Scientist: How does a small helical protein hold a surface of flexible loops, where charged side chains, exposed backbone and hydrophobic patches sit side by side? The target is the C-type lectin mosGCTL-7 from Culex quinquefasciatus.

Target sequence: IVTVDKEALTRECDPDTPMVVPNFKANWFKATEYCHYLDRNLVIVTSAEKQEVITKVLEGTDKFGDNSFWVGGSDLAELGNFHWHSTGTRIVWHNWSELVPMPTADDPTRKDDRCVLLSNNTEMGGFKWIVVNCWDEYYFVCEKGVFAK

Starting 67-residue binder: GPGASDEEIAAVMTRVIEEHRNDPEKIRAAYLALTGEEKSANSVIAVHIDRRARLRRRAEEREREQQ

Computed backbone of the complex, before any changes:
Amino acid sequence: IVTVDKEALTRECDPDTPMVVPNFKANWFKATEYCHYLDRNLVIVTSAEKQEVITKVLEGTDKFGDNSFWVGGSDLAELGNFHWHSTGTRIVWHNWSELVPMPTADDPTRKDDRCVLLSNNTEMGGFKWIVVNCWDEYYFVCEKGVFAK
Amino acid sequence: GPGASDEEIAAVMTRVIEEHRNDPEKIRAAYLALTGEEKSANSVIAVHIDRRARLRRRAEEREREQQ
Repeated sequence: IVTVDKEALTRECDPDTPMVVPNFKANWFKATEYCHYLDRNLVIVTSAEKQEVITKVLEGTDKFGDNSFWVGGSDLAELGNFHWHSTGTRIVWHNWSELVPMPTADDPTRKDDRCVLLSNNTEMGGFKWIVVNCWDEYYFVCEKGVFAK
Repeated sequence: GPGASDEEIAAVMTRVIEEHRNDPEKIRAAYLALTGEEKSANSVIAVHIDRRARLRRRAEEREREQQ
């Protein structure tokens, strides 16, 4: 289980910052690769407290207000079962939007809807999660990995 | 694709999504007809959420700039 770094509320462009928001949009796969290039992972959202930390980081960017952001969850490895990519752990705490259906494993109209997007749901005053096409391009959030040694 | 404005797209898609939430093909088809873009139903909804947020922000900025 990855431990949330509660002190990660820092400037988005500082290379030593635990979380960074790169200044370009990418599909989920490229976002994953780019975070790895930065020695980071797509962020995982394992608790309400961590979601608040991520939200505060995003509020400090010029992208906040009308953009959505990739996070590191998908069911690509096992359709219908969502996991965090960087840790391989099942998504248990969640903040799914009530406005958007969860895709089933065998729905052909949603076959690429496999990746978790942090969506700016202004009607509810914050970000909610939706599952969308992994090939669509969005901004994304990278975090330093936390490994026990 | 067609030349629909942000406001027109938002208005039509609000109605379509509300009326056909469980019919992804109608959501996809309406979006394609309005914009010329193919997207999955969930991606259409995600873009719709962002468009509404952008329009709301523009309206708030105009209100703030009034005398």

Colleague: It has to replace the water it displaces with suitable polar partners while covering the greasy patches. All structures and binding changes here are computed, not measured. Each variant alters the best binder so far, the incumbent.

Scientist: Does N42F+A53S improve affinity?

Colleague: No, predicted affinity drops sharply, and no reliable pose emerges. In the binder's third helix, Asn42 lies against target Val100 and Val132 and hydrogen-bonds to the backbone of Pro101 and Val131. A phenyl ring cannot make those bonds, though the change at Ala53, beside target Asp66, may also matter.

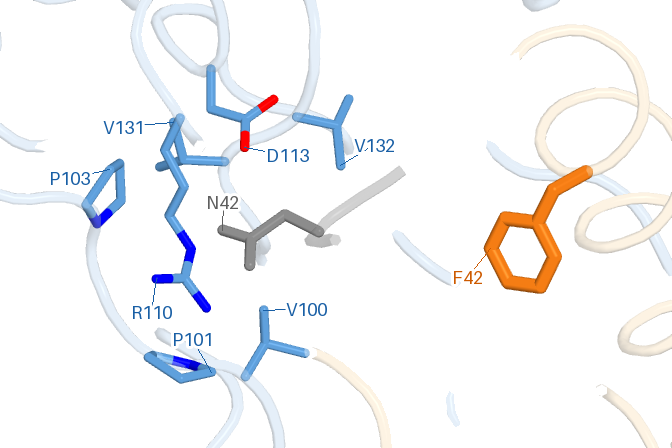
N42F laid onto the earlier pose near target Val100, Pro101 and Val131, with the old side chain gray, the new one orange and target residues blue. Throughout, dashed lines are the polar contacts of just the one model drawn; only those that persist from model to model count as bonds in the text.

Scientist: What does L32V+I49Q do to affinity?

Colleague: Nothing meaningful, by prediction. Position 32, in the second helix, has no steady contact either way. Ile49 only grazes the target, whereas Gln49 meets its Leu99 and hydrogen-bonds to Thr122 and the Asn120 backbone. Those bonds may merely repay the cost of shedding water.

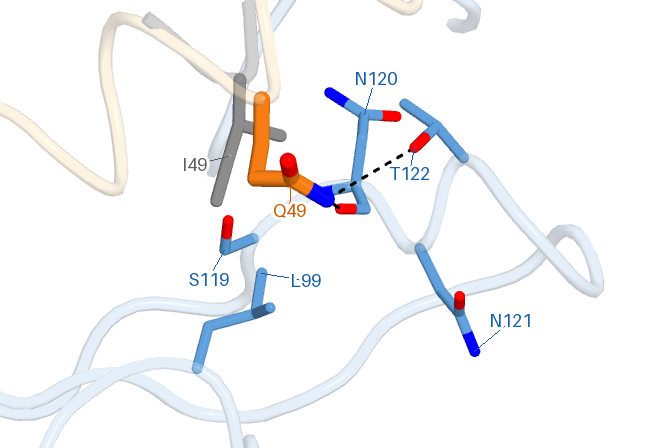
I49Q near target Leu99, Asn120 and Thr122.

Scientist: How does R28E+N42Q alter the interaction?

Colleague: It is greatly diminished in the model, with no dependable pose. Glutamine keeps the amide of Asn42 but adds a carbon, perhaps overshooting its backbone partners. The charge reversal at Arg28, which brushes target Thr109, could contribute.

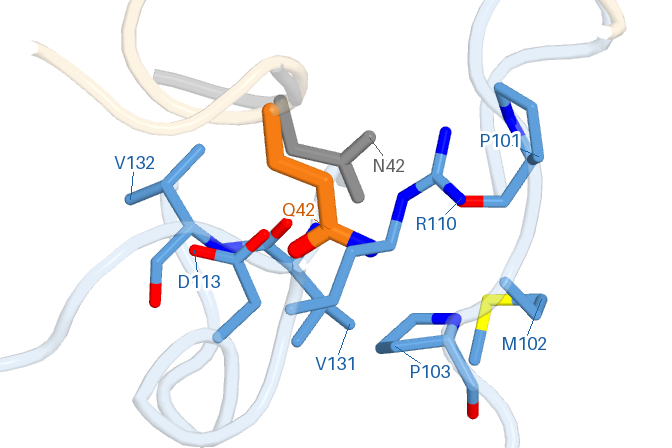
N42Q laid onto the earlier pose near target Pro101 and Val131.

Scientist: Could R28Y+R56V cost the binder some grip?

Colleague: Yes, the predicted grip loosens greatly. Neither new residue makes steady contact. The hydrogen bond from Arg56 to target Thr122 goes, as does the salt bridge from neighbouring Arg57 to target Asp66. Neither change can be blamed alone.

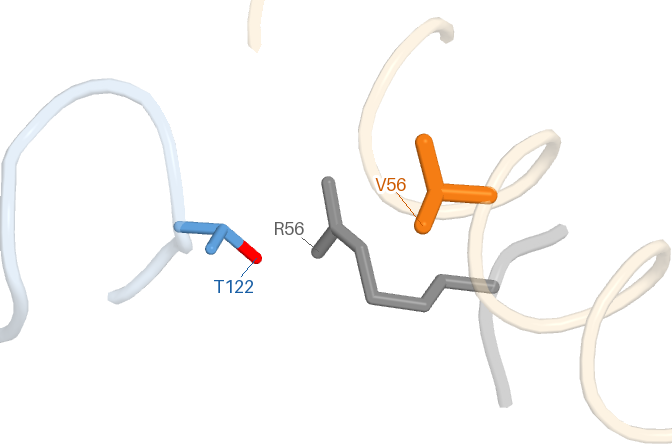
R56V near target Thr122.

Scientist: Is affinity better with D50V?

Colleague: No, computed affinity falls steeply. Valine still rests against target Asn67 but loses the aspartate's hydrogen bond to Ser68. This polar patch seems to favor an acceptor on the binder's third helix.

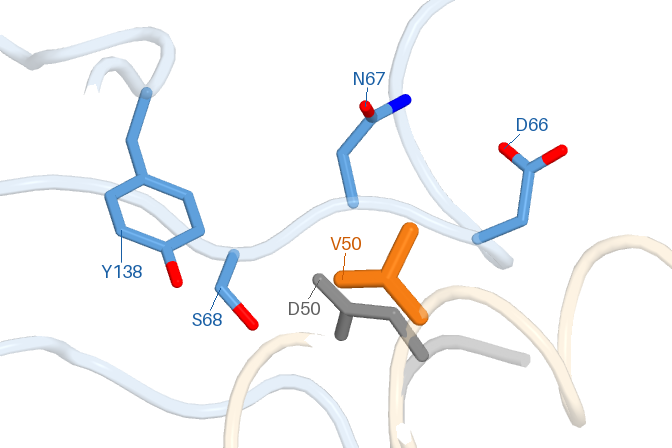
D50V near target Asn67 and Ser68.

Scientist: What effect does V47H+R52K have?

Colleague: Predicted affinity holds steady. Histidine, like valine, only skims target Tyr138. Lys52 loses the arginine's salt bridge to target Glu123, and the binder's Lys39 loses its bridge to target Asp136, so both pairings look dispensable.

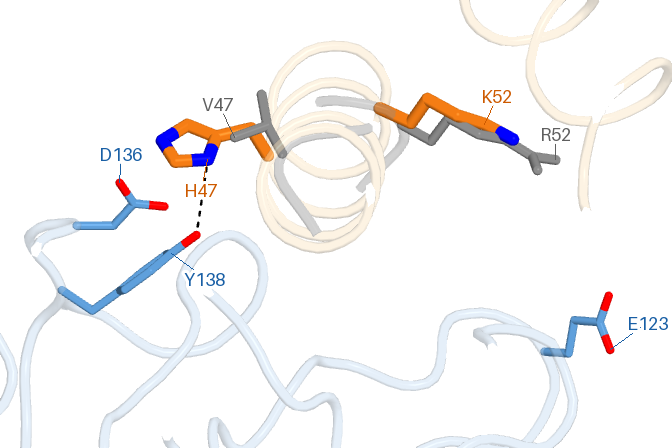
V47H+R52K near target Glu123, Asp136 and Tyr138.

Scientist: How does the interaction respond to P24G+D50E?

Colleague: It is enhanced in the prediction, and this becomes the incumbent. Glu50 gives up the bond to target Ser68 and touches that patch lightly. Gly24, in the second helix, loses proline's packing on target Arg110, but the backbones of binder Arg21 and Asn22 now bond to that arginine, and binder Arg28 settles against target Thr109. Removing the rigid ring may let the preceding loop approach, though the changes are not tested separately.

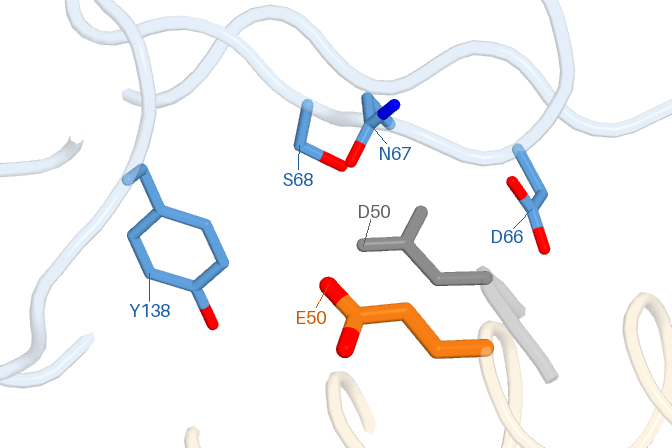
D50E near target Asp66, Ser68 and Tyr138.

Scientist: Could R52N loosen the grip?

Colleague: No, the modelled grip stays as before. Asn52 makes no steady contact, and both positions 52 and 56 lose their salt bridges to target Glu123. Water may compensate readily for such pairs.

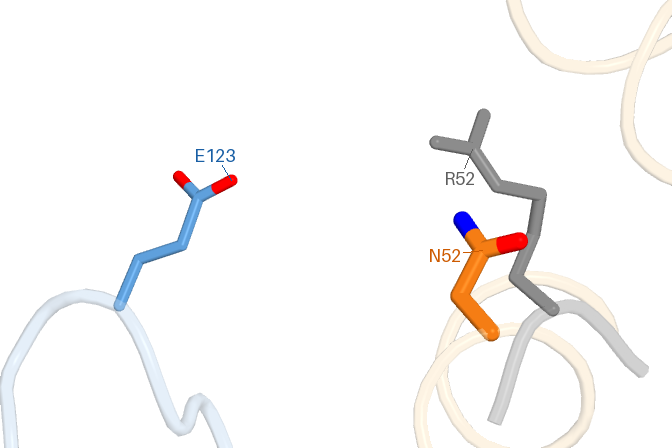
R52N near target Glu123.

Scientist: Does R56P raise affinity?

Colleague: No, expected affinity is steady. Proline drops the packing and salt bridge with target Glu123, and binder Ile45 leaves target Val100. Even a helix breaker is tolerated, perhaps because it lies late in the helix. Arg56 is apparently not essential in this incumbent.

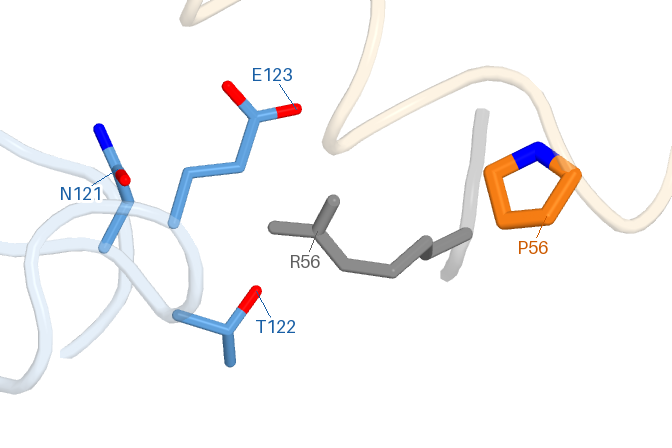
R56P near target Thr122 and Glu123.

Scientist: What does S40G+E50I do?

Colleague: It lowers predicted affinity a great deal. Gly40, in the loop before the third helix, cannot keep serine's hydrogen bond to target Asp113. Ile50 leans on target Tyr138, but puts a hydrocarbon by the polar patch, as valine did. Binder Arg21 and Asn22 also lose hydrogen bonds. Either change could be responsible.

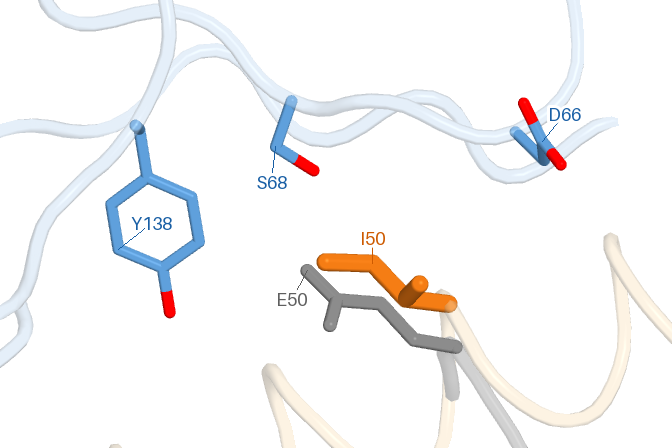
E50I near target Asp66, Ser68 and Tyr138.

Scientist: How does I49L alter the interaction?

Colleague: The computed interaction is enhanced, making this the incumbent. Leucine keeps isoleucine's contact with target Leu99, and its backbone now hydrogen-bonds to target Asn121. Branching farther from the backbone suits a helix and may seat it better, even though binder Ile45 leaves target Val100.

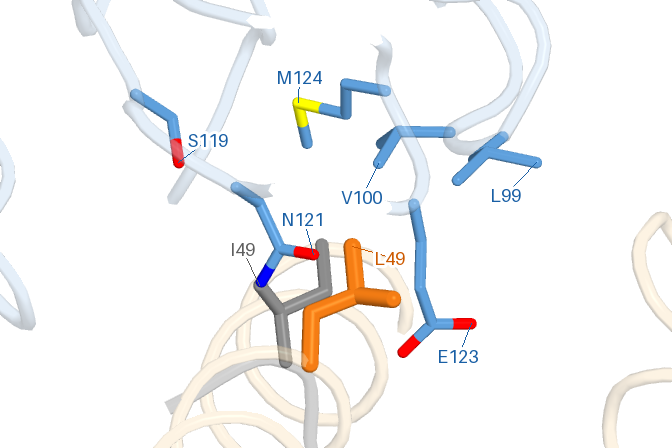
I49L near target Leu99 and Asn121.

Scientist: Could S40H cost some grip?

Colleague: Yes, a lot, in the prediction. Histidine trades serine's bond to target Asp113 for bonds to Asp112 and packing against Thr109 and Asn133. Meanwhile binder Asn22 releases target Arg110, and binder Glu25 and Arg28 leave Thr109. The ring seems to win local contacts by displacing its neighbours.

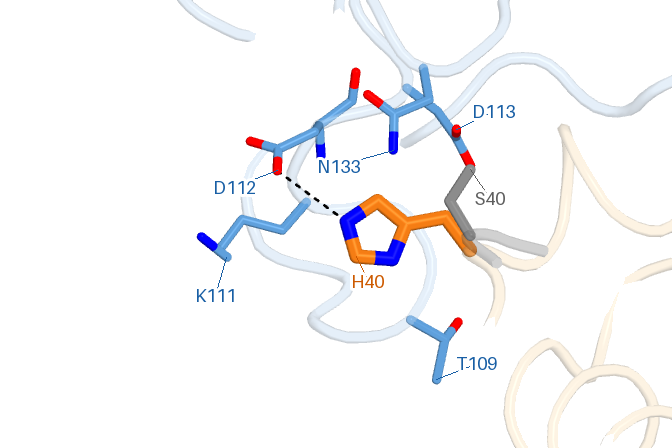
S40H near target Thr109, Asp112 and Asp113.

Scientist: Does A41I+A53G improve affinity?

Colleague: No, modelled affinity drops heavily. Ala41 nestles against target Thr109 and Arg110, bonding backbone to backbone with Thr109. Isoleucine keeps only the Thr109 packing, and binder Arg21 loses contacts too. Crowding is plausible, but Gly53, still grazing target Asp66, could also weaken the helix.

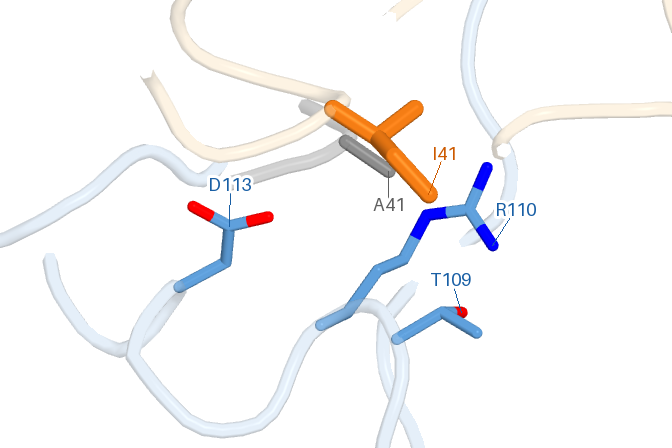
A41I near target Thr109 and Arg110.

Scientist: What does N42T do to affinity?

Colleague: It lowers predicted affinity severely, leaving no trustworthy pose. In the incumbent, Asn42 bonds to target Arg110 and Asp113 as well as the Pro101 and Val131 backbone. Threonine is polar, but its short, branched side chain probably cannot span these partners as an amide does.

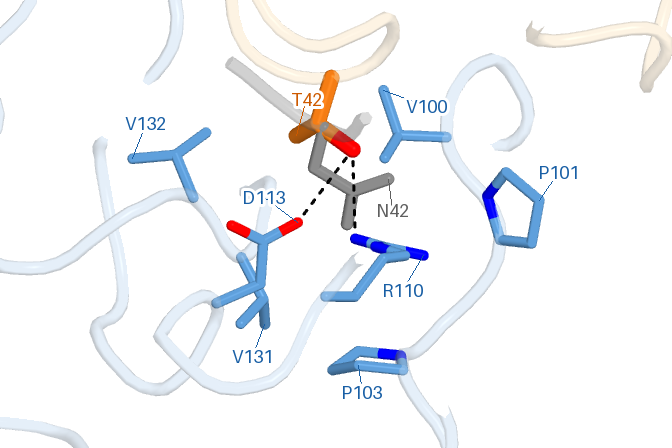
N42T near target Pro101, Arg110, Asp113 and Val131.

Scientist: How does G24H+S43T affect the interaction?

Colleague: It is much diminished, by prediction. His24 bonds to and lies against target Arg110, while binder Arg21 and Asn22 lose their backbone bonds to it. Thr43 keeps serine's bond to target Asp136 but not to the Asn133 backbone. Added bulk at either position might be the cause.

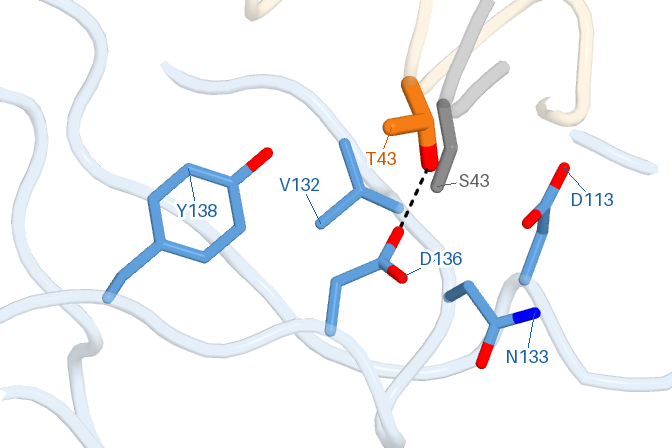
S43T near target Asn133 and Asp136.

Scientist: Could R21H+N42M loosen the grip?

Colleague: Yes, the expected grip is far weaker, with no credible pose. The changes remove Arg21, which lies along target Leu99 and Pro101, and the amide of Asn42. Methionine cannot reproduce that amide's bonding, which fits the other replacements there, though His21 may share responsibility.

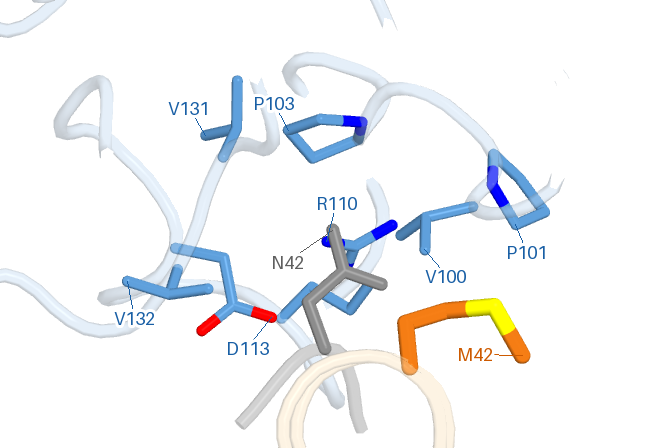
N42M near target Val100, Pro101 and Val131.

Scientist: Is affinity higher with N22K?

Colleague: No, computed affinity is steady. This loop position bonds to target Arg110 through its backbone, which lysine preserves. Its added contact with target Pro101 brings no clear benefit.

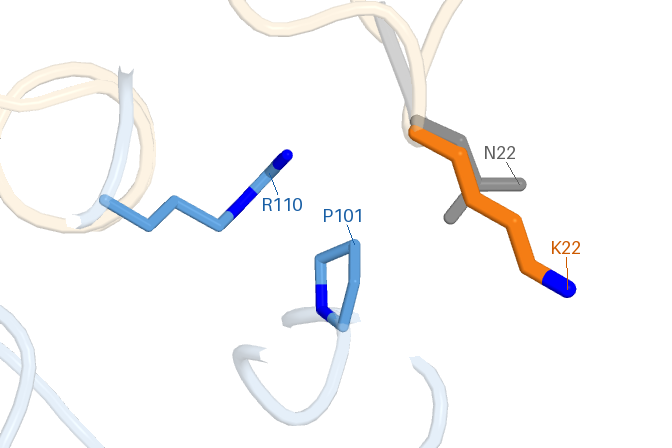
N22K near target Pro101 and Arg110.

Scientist: What does S43A do?

Colleague: Nothing meaningful to predicted affinity. Alanine loses the hydrogen bonds to target Asn133 and Asp136, while binder Ser40 picks up a bond to Asn133. That may compensate, and small size may matter more here than the hydroxyl.

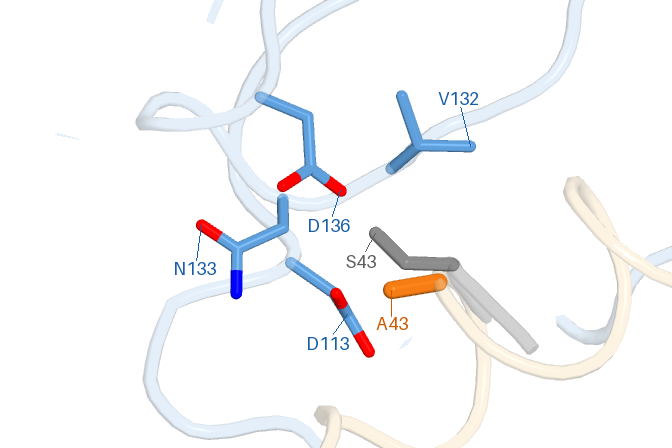
S43A near target Asn133 and Asp136.

Scientist: How does R21Q+R56H alter the interaction?

Colleague: The modelled interaction is diminished. Gln21 keeps the backbone bond to target Arg110 but loses arginine's hold on Leu99 and Pro101. His56 loses target Thr122 and Glu123, and backbone bonds from binder Asn22 and Leu49 go too. Since an earlier incumbent tolerates proline at 56, position 21 is the likelier cause, though this is unproven.

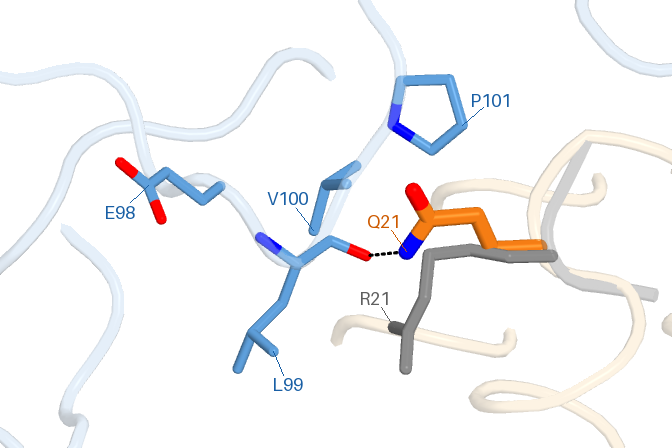
R21Q near target Leu99 and Pro101.

Scientist: Which design comes out best?

Colleague: The one carrying P24G+D50E+I49L, which has a confidently modelled interface and is predicted to bind far better than the start.

Final sequence: GPGASDEEIAAVMTRVIEEHRNDGEKIRAAYLALTGEEKSANSVIAVHLERRARLRRRAEEREREQQ

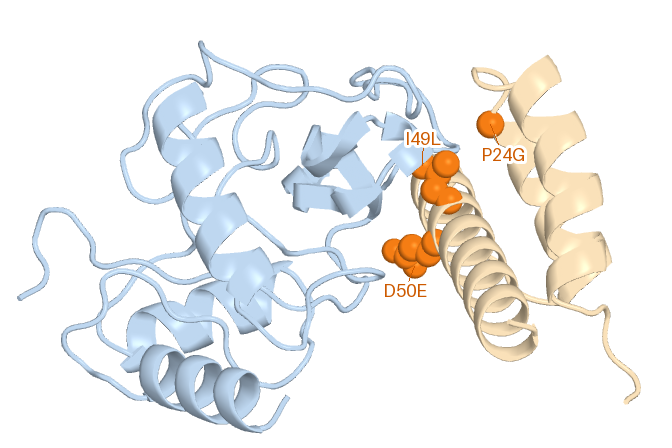
The final complex, with the target pale blue, the binder pale orange and side chains that differ from the start as orange spheres.

Scientist: So what does this target want from a binder?

Colleague: The predictions favor asparagine at binder position 42 above all, its amide reaching the target backbone between Val100 and Val132. Around it they favor small residues: Ser40 for target Asp113, Ala41 against Thr109, and serine or alanine at 43. They favor leucine at 49 against target Leu99, and an acidic residue at 50 near Ser68. Arg21 along target Leu99 and Pro101, and Gly24 beside the loop that bonds to Arg110, also look useful, though that evidence comes from paired changes.

Positions 22 and 52 tolerate substitution, and the salt bridges to target Glu123 appear optional. The predictions argue against replacing Asn42, putting a branched hydrocarbon at 50, or adding bulk near target Thr109 and Arg110, where new contacts can come at the expense of existing backbone bonds.